Side-chain replacements in a minibinder against adenine phosphoribosyltransferase

The target is adenine phosphoribosyltransferase from saccharomyceta.

Target sequence: MSTSSHPPASKPDPTVNADASQRRLSSSDAAGSAELANLKVNLKSALRQFPDFPSKGILFEDILPIFADASLHQKLVRALELHVSKNYAQKPDVIVGLEARGFLFGPSLALALGAAFVPVRKQGKLPGPTETASYEKEYGQDFFQIQADAIKKGQRVIIVDDIIATGGSAGAAGDLVQRLGGELLGYLFILELDFLKGRDKLNAPVYTLLSGQESKME

Starting binder: DAQREIESIKRAVADLIESDDDDQLIWAGVALYQEASQLLDQLMKEDDGDLDDEEVEEALDRIEEFYDENADEEDREYARRILRRLRRLLRAR

Predicted starting complex, target first:
């Protein structure tokens, strides 16, 4: 008989290094995958769409109804929890949320996962000693900060925000996490602007819950 | 060259989209990116007949007005710089 935790993790899936791609799903993974798929359908149907807003040819996708409904917010958190449980060998110790819309769900996800929540904010908004990273732009720079003592060395971190665009702010947050000695496990987003290819900039796994922006509406 | 200029403009628009926390401004930036991309596609294919310059100018004017009304000063200046560059290219066609 091997050591601890045999029943909950009946297979060594989460910790397998070289052979992760060869793992077989357990029955609890299959049930969780079905639940996740159903939650994504429900959450995607809850997005509110405004064609030709703010201008002609644009389909504005509004995620705020998810947060205005307690049941939908719980479903969002549950969906992300299922994804994390299925796809990460080790649970995160910290959820890092980007200002401001990563704050909409980062703390609730952290509670569901038994993790701490730590904000990353634009320069000048956090008290105390901070670490600063920059995102280079075509015209100028943006600066992001984390409190210098917010993450302890060796803590496992997932970074969250609502939408990934160029990956610039998310990448800066990743740099801050690693500078504090955190182990960056990955990034979670609700939506993605695929045409900006932001995920290609990030050097850890990227998950977008409701991927696929709709085509321009007539 | 015009191709390099538009690619630089598209990077600037992408940065504007990235920097904004306001949902309306993000999607205004997507509209601006779409206009820049369409102009680039026309220039690369040398297919001058597809774009109606007046309609593009009107779209750019509406996007600029939207930033003027809703964005902070930093984003307004950033957007205006992009729009000036796009208009210059459109008018030089």
């Amino acid at each position: 008989m091997s050591t601890s935790s045999h029943p909950p993790a009946s297979k060594p899936d989460p910790t397998v290094n070289a052979d992760a791609s060869q793992r077989r799903l357990s029955s609890s993974d299959a049930a969780g995958s079905a639940e996740l798929a159903n939650l994504k359908v429900n959450l995607k149907s809850a997005l509110r769409q405004f064609p030709d807003f703010p201008s002609k040819g644009i389909l504005f996708e509004d995620i705020l109804p998810i947060f205005a409904d307690a049941s939908l917010h719980q479903k969002l958190v549950r969906a992300l929890e299922l994804h994390v449980s299925k796809n990460y060998a080790q649970k995160p110790d910290v959820i890092v949320g980007l200002e401001a819309r990563g704050f909409l769900f980062g703390p609730s996800l952290a509670l569901a996962l038994g993790a701490a929540f730590v904000p990353v904010r634009k320069q000048g908004k956090l008290p105390g000693p901070t670490e600063t990273a920059s995102y280079e732009k075509e015209y100028g720079q943006d600066f992001f900060q984390i409190q210098a003592d917010a993450i302890k060395k060796g803590q496992r971190v997932i970074i969250v925000d609502d939408i990934i665009a160029t990956g610039g702010s998310a990448g800066a947050a990743g740099d801050l996490v690693q500078r504090l000695g955190g182990e960056l496990l990955g990034y979670l987003f609700i939506l993605e602007l695929d045409f900006l290819k932001g995920r290609d900039k990030l050097n850890a796994p990227v998950y977008t819950l409701l991927s696929g922006q709709e085509s321009k509406m007539e | 060259d015009a191709q390099r200029e538009i690619e630089s403009i598209k990077r600037a628009v992408a940065d504007l989209i990235e920097s904004d926390d306001d949902d309306q401004l993000i999607w205004a930036g997507v509209a601006l990116y779409q206009e820049a991309s369409q102009l680039l596609d026309q220039l690369m294919k040398e297919d001058d007949g597809d774009l109606d310059d007046e309609e593009v100018e009107e779209a750019l004017d509406r996007i600029e007005e939207f930033y003027d009304e809703n964005a902070d000063e930093e984003d307004r200046e950033y957007a205006r710089r992009i729009l000036r560059r796009l208009r210059r290219l459109l008018r030089a066609r």

Every structure and outcome here is a model's prediction, and none has been measured experimentally.

Trial 1. The binder gets histidine in place of Glu18 and phenylalanine in place of Val30. Glu18, in helix 1, hydrogen-bonds to the target's Thr166, Gly168 and Ser169; Val30, in helix 2, rests on target Leu193 and Phe195. Predicted affinity is severely compromised. His18 keeps only part of that network, and Phe30 trades Leu193 for target Ile58. A carboxylate probably suits these backbone and hydroxyl donors better, though either replacement could be responsible.

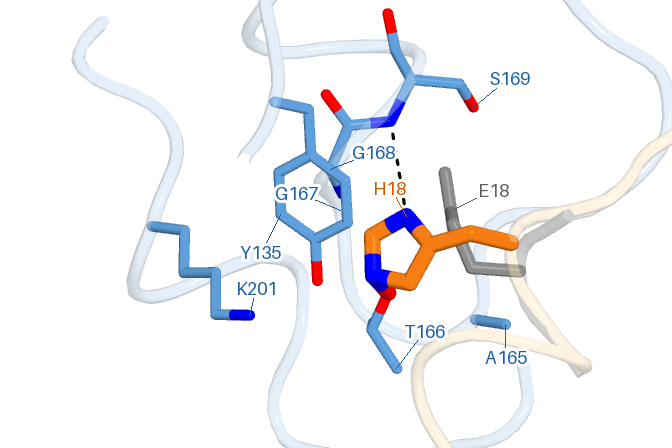
Histidine in place of Glu18 near target Thr166, Gly168 and Ser169, with the old side chain gray, the new one orange and target residues blue. Throughout, dashed lines are the polar contacts of just the one model drawn; the text counts only contacts that most of the models share.

Trial 2. Methionine goes in place of Arg11, which salt-bridges to target Glu138 from helix 1, and leucine in place of Tyr33, which covers target Phe195 and Leu196 from helix 2. Once these are made, the modelled interaction is badly undermined. Neutral Met11 cannot form the bridge, and the smaller Leu33 misses Leu196. Both losses plausibly matter.

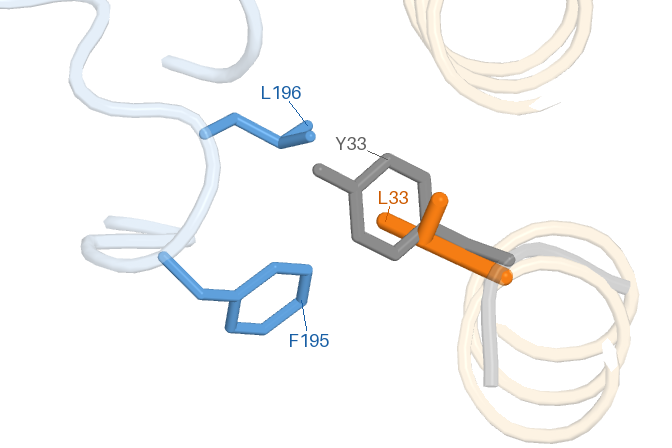
Leucine in place of Tyr33, beside target Phe195 and Leu196.

Trial 3. Helix 3 gets leucine in place of Phe66, which lies against target Pro54. Relative to the incumbent, predicted binding improves. Leu66 keeps Pro54 and adds target Phe53, perhaps because a branched side chain fits this hydrophobic loop more easily than a flat ring. Leu66 is carried forward.

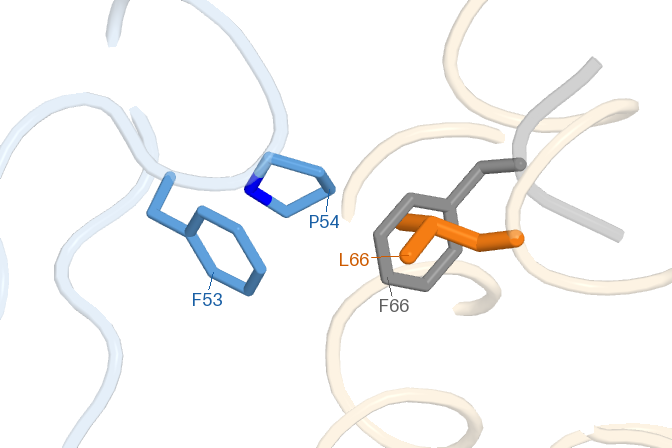
Leucine in place of Phe66, beside target Phe53 and Pro54.

Trial 4. Helix 2 gets tyrosine in place of Asp23 and isoleucine in place of Gln24. Asp23 pairs with target Arg101 but sits near the target's like-charged Asp62 and Asp162; Gln24 touches target Phe53. The takeaway is that computed binding improves. Tyr23 nestles among target Ile63, Leu64, Arg101 and Ile163 and hydrogen-bonds to Asp162, while Ile24 meets target Phe60. Added burial and relief of repulsion seem to outweigh the lost salt bridge. Both replacements stay, with their separate contributions unknown.

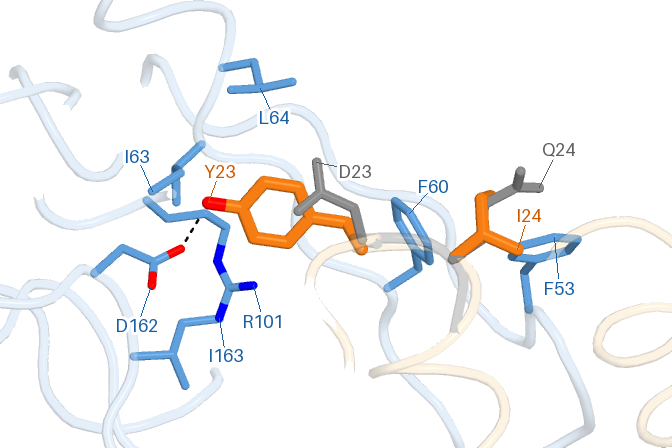
Tyrosine in place of Asp23 and isoleucine in place of Gln24, with target Phe60, Ile63, Arg101 and Asp162.

Trial 5. Next come tryptophan in place of Tyr33, over target Phe195 and Leu196, and asparagine in place of Leu66, on target Pro54. Against the incumbent, this variant's predicted binding is judged far worse. Trp33 keeps both partners, but Asn66 only grazes Pro54, and binder Tyr23 loses its hydrogen bond. Polar asparagine looks a poor match for a proline ring.

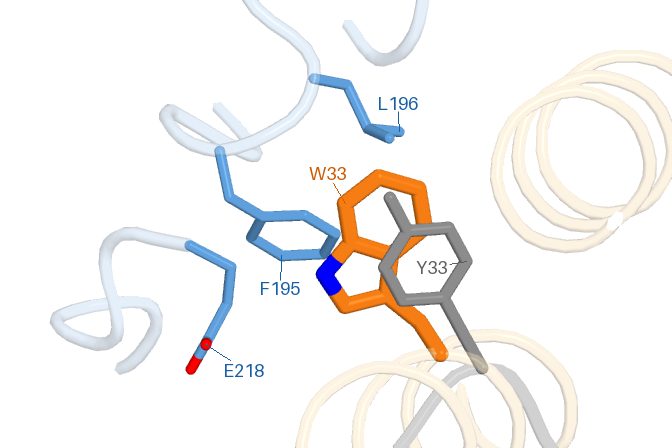
Tryptophan in place of Tyr33, near target Phe195 and Leu196.

Trial 6. Arginine goes in place of Glu18, which grips the target's Thr166–Ser169 stretch, and aspartate in place of Tyr23, which sits against target Ile63, Leu64 and Ile163. Expected affinity is heavily compromised. Arg18 leaves the network for a salt bridge with target Asp142, close to the target's positive Lys122 and Lys137. Asp23 again faces target Asp62 and Asp162. Repulsion and lost contacts at both sites probably contribute.

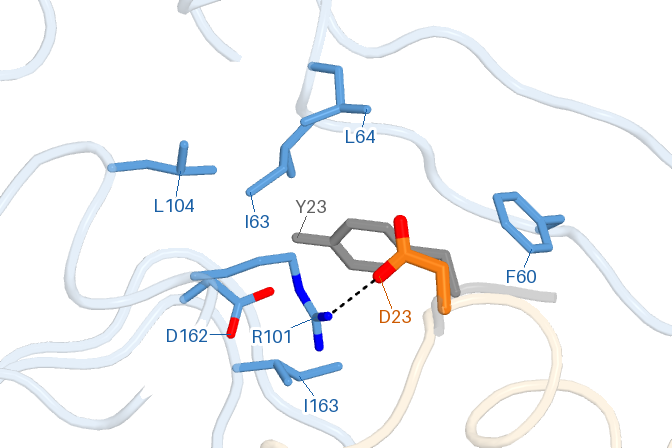
Aspartate in place of Tyr23, among target Ile63, Arg101, Asp162 and Ile163.

Trial 7. Helix 1 gets glutamine in place of Ser8, hydrogen-bonded to target Glu138, and aspartate in place of Glu18, bonded to target Thr166, Gly168 and Ser169. With these made, the predicted interaction is undermined. Gln8 loses its bond, and Asp18 holds Thr166 and Ser169 but no longer bonds to the Gly168 backbone. The shorter acid may lack reach, although Gln8 confounds the comparison.

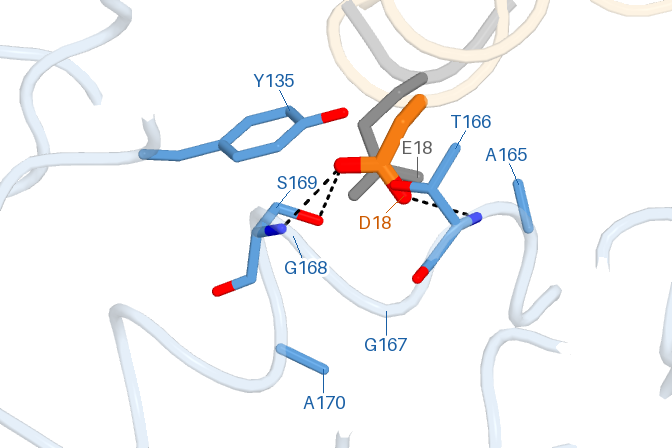
Aspartate in place of Glu18, near target Thr166, Gly168 and Ser169.

Trial 8. Helix 3 gets glutamate in place of Arg62, which only brushes target Pro54 and Ser55. Relative to the incumbent, modelled binding deteriorates. Glu62 is just as peripheral, so its contacts don't explain the result. Reversing the charge may disturb an already acidic binder.

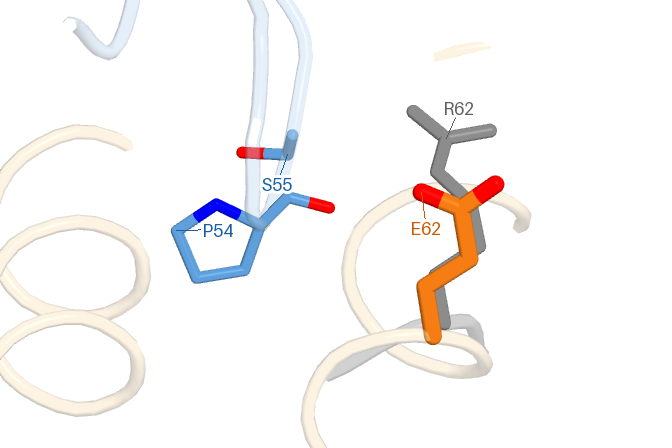
Glutamate in place of Arg62, near target Pro54 and Ser55.

Trial 9. Tryptophan goes in place of Tyr33 on its own, where the tyrosine covers target Phe195 and Leu196. The takeaway is that predicted binding holds about steady. Trp33 covers the same pair, so either aromatic seems adequate, and the drop in trial 5 more likely involves Asn66. The incumbent keeps Tyr33.

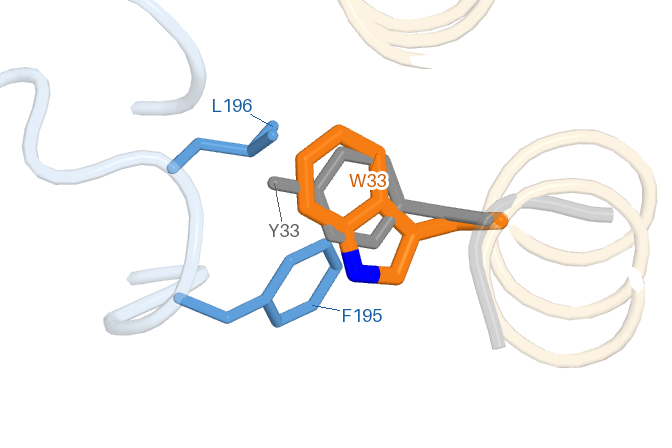
Tryptophan in place of Tyr33, beside target Phe195 and Leu196.

Trial 10. This pairs aspartate in place of Glu18, bonded along the target's Thr166–Ser169 stretch, with glutamine in place of Arg62, at the fringe of target Pro54 and Ser55. The variant's computed binding is judged worse than the incumbent's. Asp18 gains a hydrogen bond to target Tyr135 but again misses Gly168, while Gln62 stays marginal. Either the shorter acid or the loss of arginine could account for it.

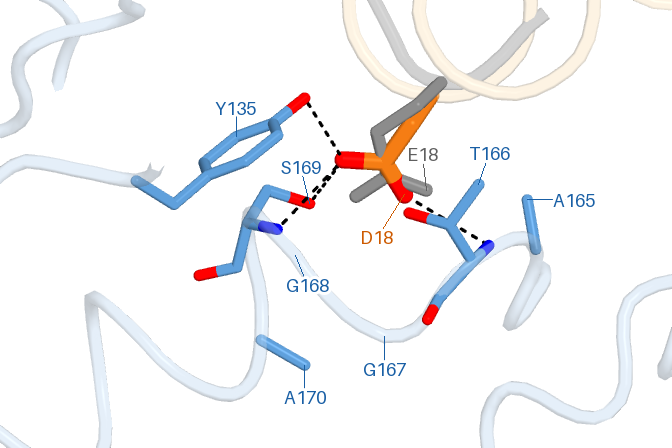
Aspartate in place of Glu18, with target Tyr135, Thr166, Gly168 and Ser169.

Trial 11. Helix 2 gets leucine in place of Ala28, which skims target Pro54, and glutamine in place of Val30, which rests on target Leu193 and Phe195. Predicted affinity is sharply compromised. Leu28 presses against Pro54, and Gln30 shifts from Leu193 to target Ile58, as Phe30 did. Position 30 may need something compact and nonpolar, though crowding by Leu28 is also possible.

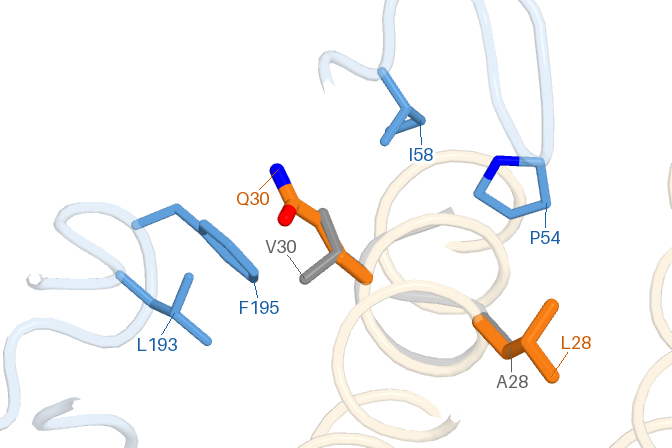
Glutamine in place of Val30 and leucine in place of Ala28, with target Pro54, Ile58, Leu193 and Phe195.

Trial 12. Glutamine goes in place of Asp22, a loop residue in faint contact with target Arg101, and proline in place of Glu35, which grazes target Ser55 from helix 2. Once these are made, the modelled interaction is severely undermined. The binder cannot be placed reliably, so there are no new contacts to interpret. Proline lacks the backbone NH a helix needs, which makes distortion of helix 2 a reasonable guess.

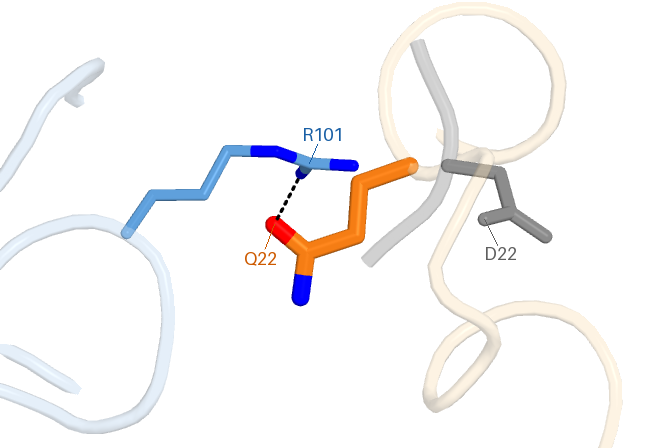
Glutamine in place of Asp22, with target Arg101.

Trial 13. Helix 2 gets leucine in place of Ile26, loosely adjoining target Arg101, Ile163 and Leu193, and lysine in place of Gln34, which touches target Ile58 and hydrogen-bonds to the target's Lys56 backbone. Relative to the incumbent, expected binding deteriorates. Leu26 remains loose, while Lys34 keeps Ile58 but drops the bond. Binder Tyr23 also loses target Asp162 and Ile163, so the cost may be partly indirect.

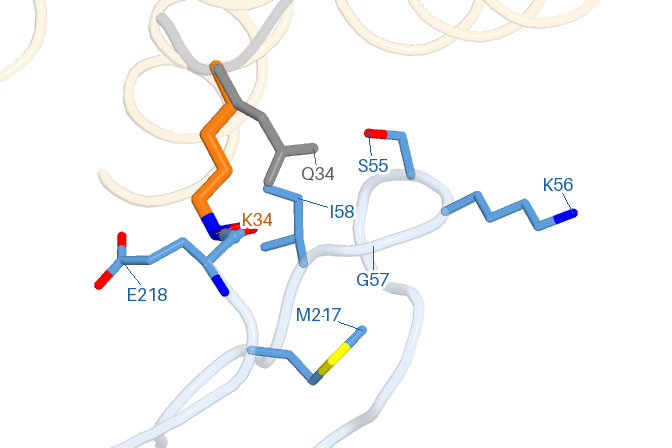
Lysine in place of Gln34, near target Lys56 and Ile58.

Trial 14. Leucine goes in place of Tyr33, over target Phe195 and Leu196, and asparagine in place of Ala59, which skims target Ser55 from helix 3. The takeaway is that predicted binding deteriorates. Asn59 adds no firm contact, and Leu33 reaches target Met217 but again misses Leu196. Spanning Phe195 and Leu196 seems to take an aromatic ring, although leucine is never tried alone.

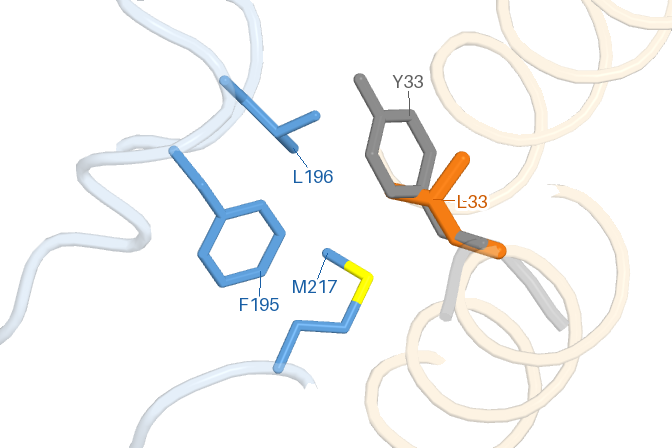
Leucine in place of Tyr33, with target Phe195, Leu196 and Met217.

Trial 15. Aspartate goes in place of Glu35, which grazes target Ser55. Against the incumbent, this variant's modelled binding is judged worse. Asp35 has no lasting target contact, and the binder's nearby Ala31 and Gln34 lose their hold on target Pro54 and Lys56, respectively. Aspartate is a poorer helix former than glutamate, so it may unsettle this part of helix 2.

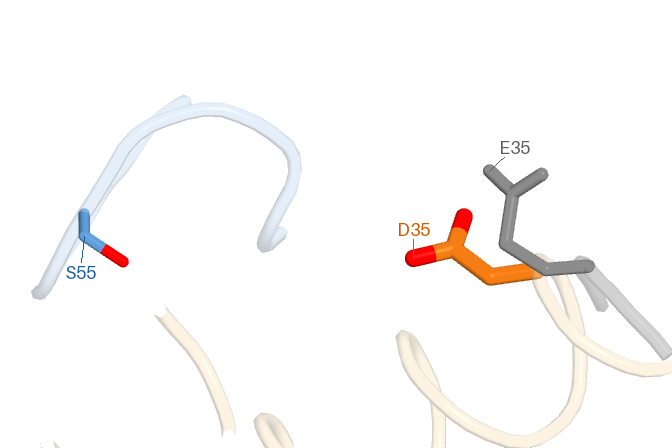
Aspartate in place of Glu35, near target Ser55.

Trial 16. Alanine goes in place of Asp20, a loop residue whose backbone hydrogen-bonds to target Arg101, and isoleucine in place of Tyr78, which leans on target Tyr139 from helix 4. Predicted affinity is improved. Both contacts survive, and binder Glu74 gains a salt bridge to target Lys137, albeit near target Asp142, while binder Ser8 loses its bond. Shedding a charge or letting helix 4 settle might help, but neither replacement is isolated. Both are kept.

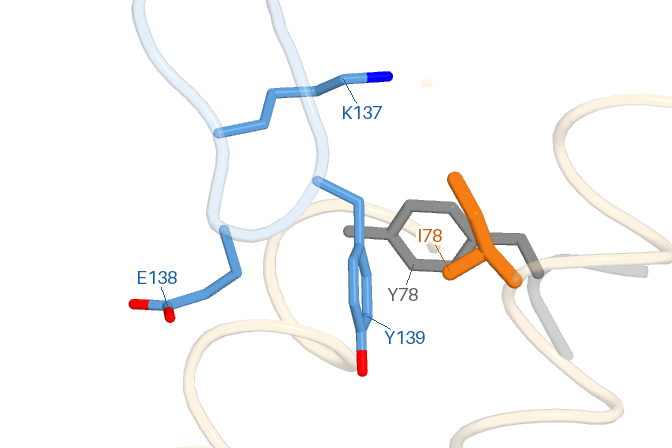
Isoleucine in place of Tyr78, near target Lys137, Glu138 and Tyr139.

That last variant is the best overall. It carries Ala20, Tyr23, Ile24, Leu66 and Ile78, and is predicted, with a confidently modelled interface, to bind far better than the starting design.

Final binder: DAQREIESIKRAVADLIESADDYILIWAGVALYQEASQLLDQLMKEDDGDLDDEEVEEALDRIEELYDENADEEDREIARRILRRLRRLLRAR

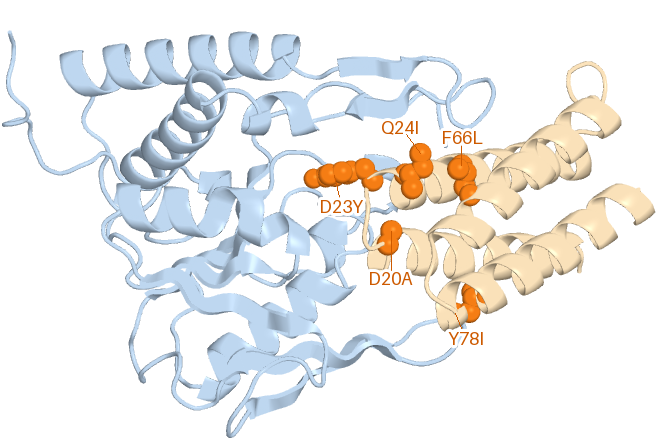
The final complex, with the target pale blue, the binder pale orange and side chains that differ from the start as orange spheres.

For this target, the predictions favor an interface carried by binder positions 18, 23, 30, 33 and 66. They prefer glutamate at 18 for the target's Thr166–Ser169 stretch, and tyrosine at 23 to pack against target Ile63, Leu64 and Ile163 while bonding to Asp162. Target Phe195 and Leu196 suit a compact valine at 30 and tyrosine or tryptophan at 33, and target Pro54 suits leucine at 66. In support, they favor arginine at 11 opposite target Glu138, isoleucine at 24 and 78 against target aromatics, and alanine at 20. Of all these preferences, only those at 33 and 66 draw on single replacements.

The predictions argue against shortening or charge-reversing binder Glu18, putting an acid at 23, placing polar side chains at 30 or 66, and using poor helix formers at 35. They also favor keeping the binder's Arg62 and Glu35, since even residues at the rim can be costly to replace.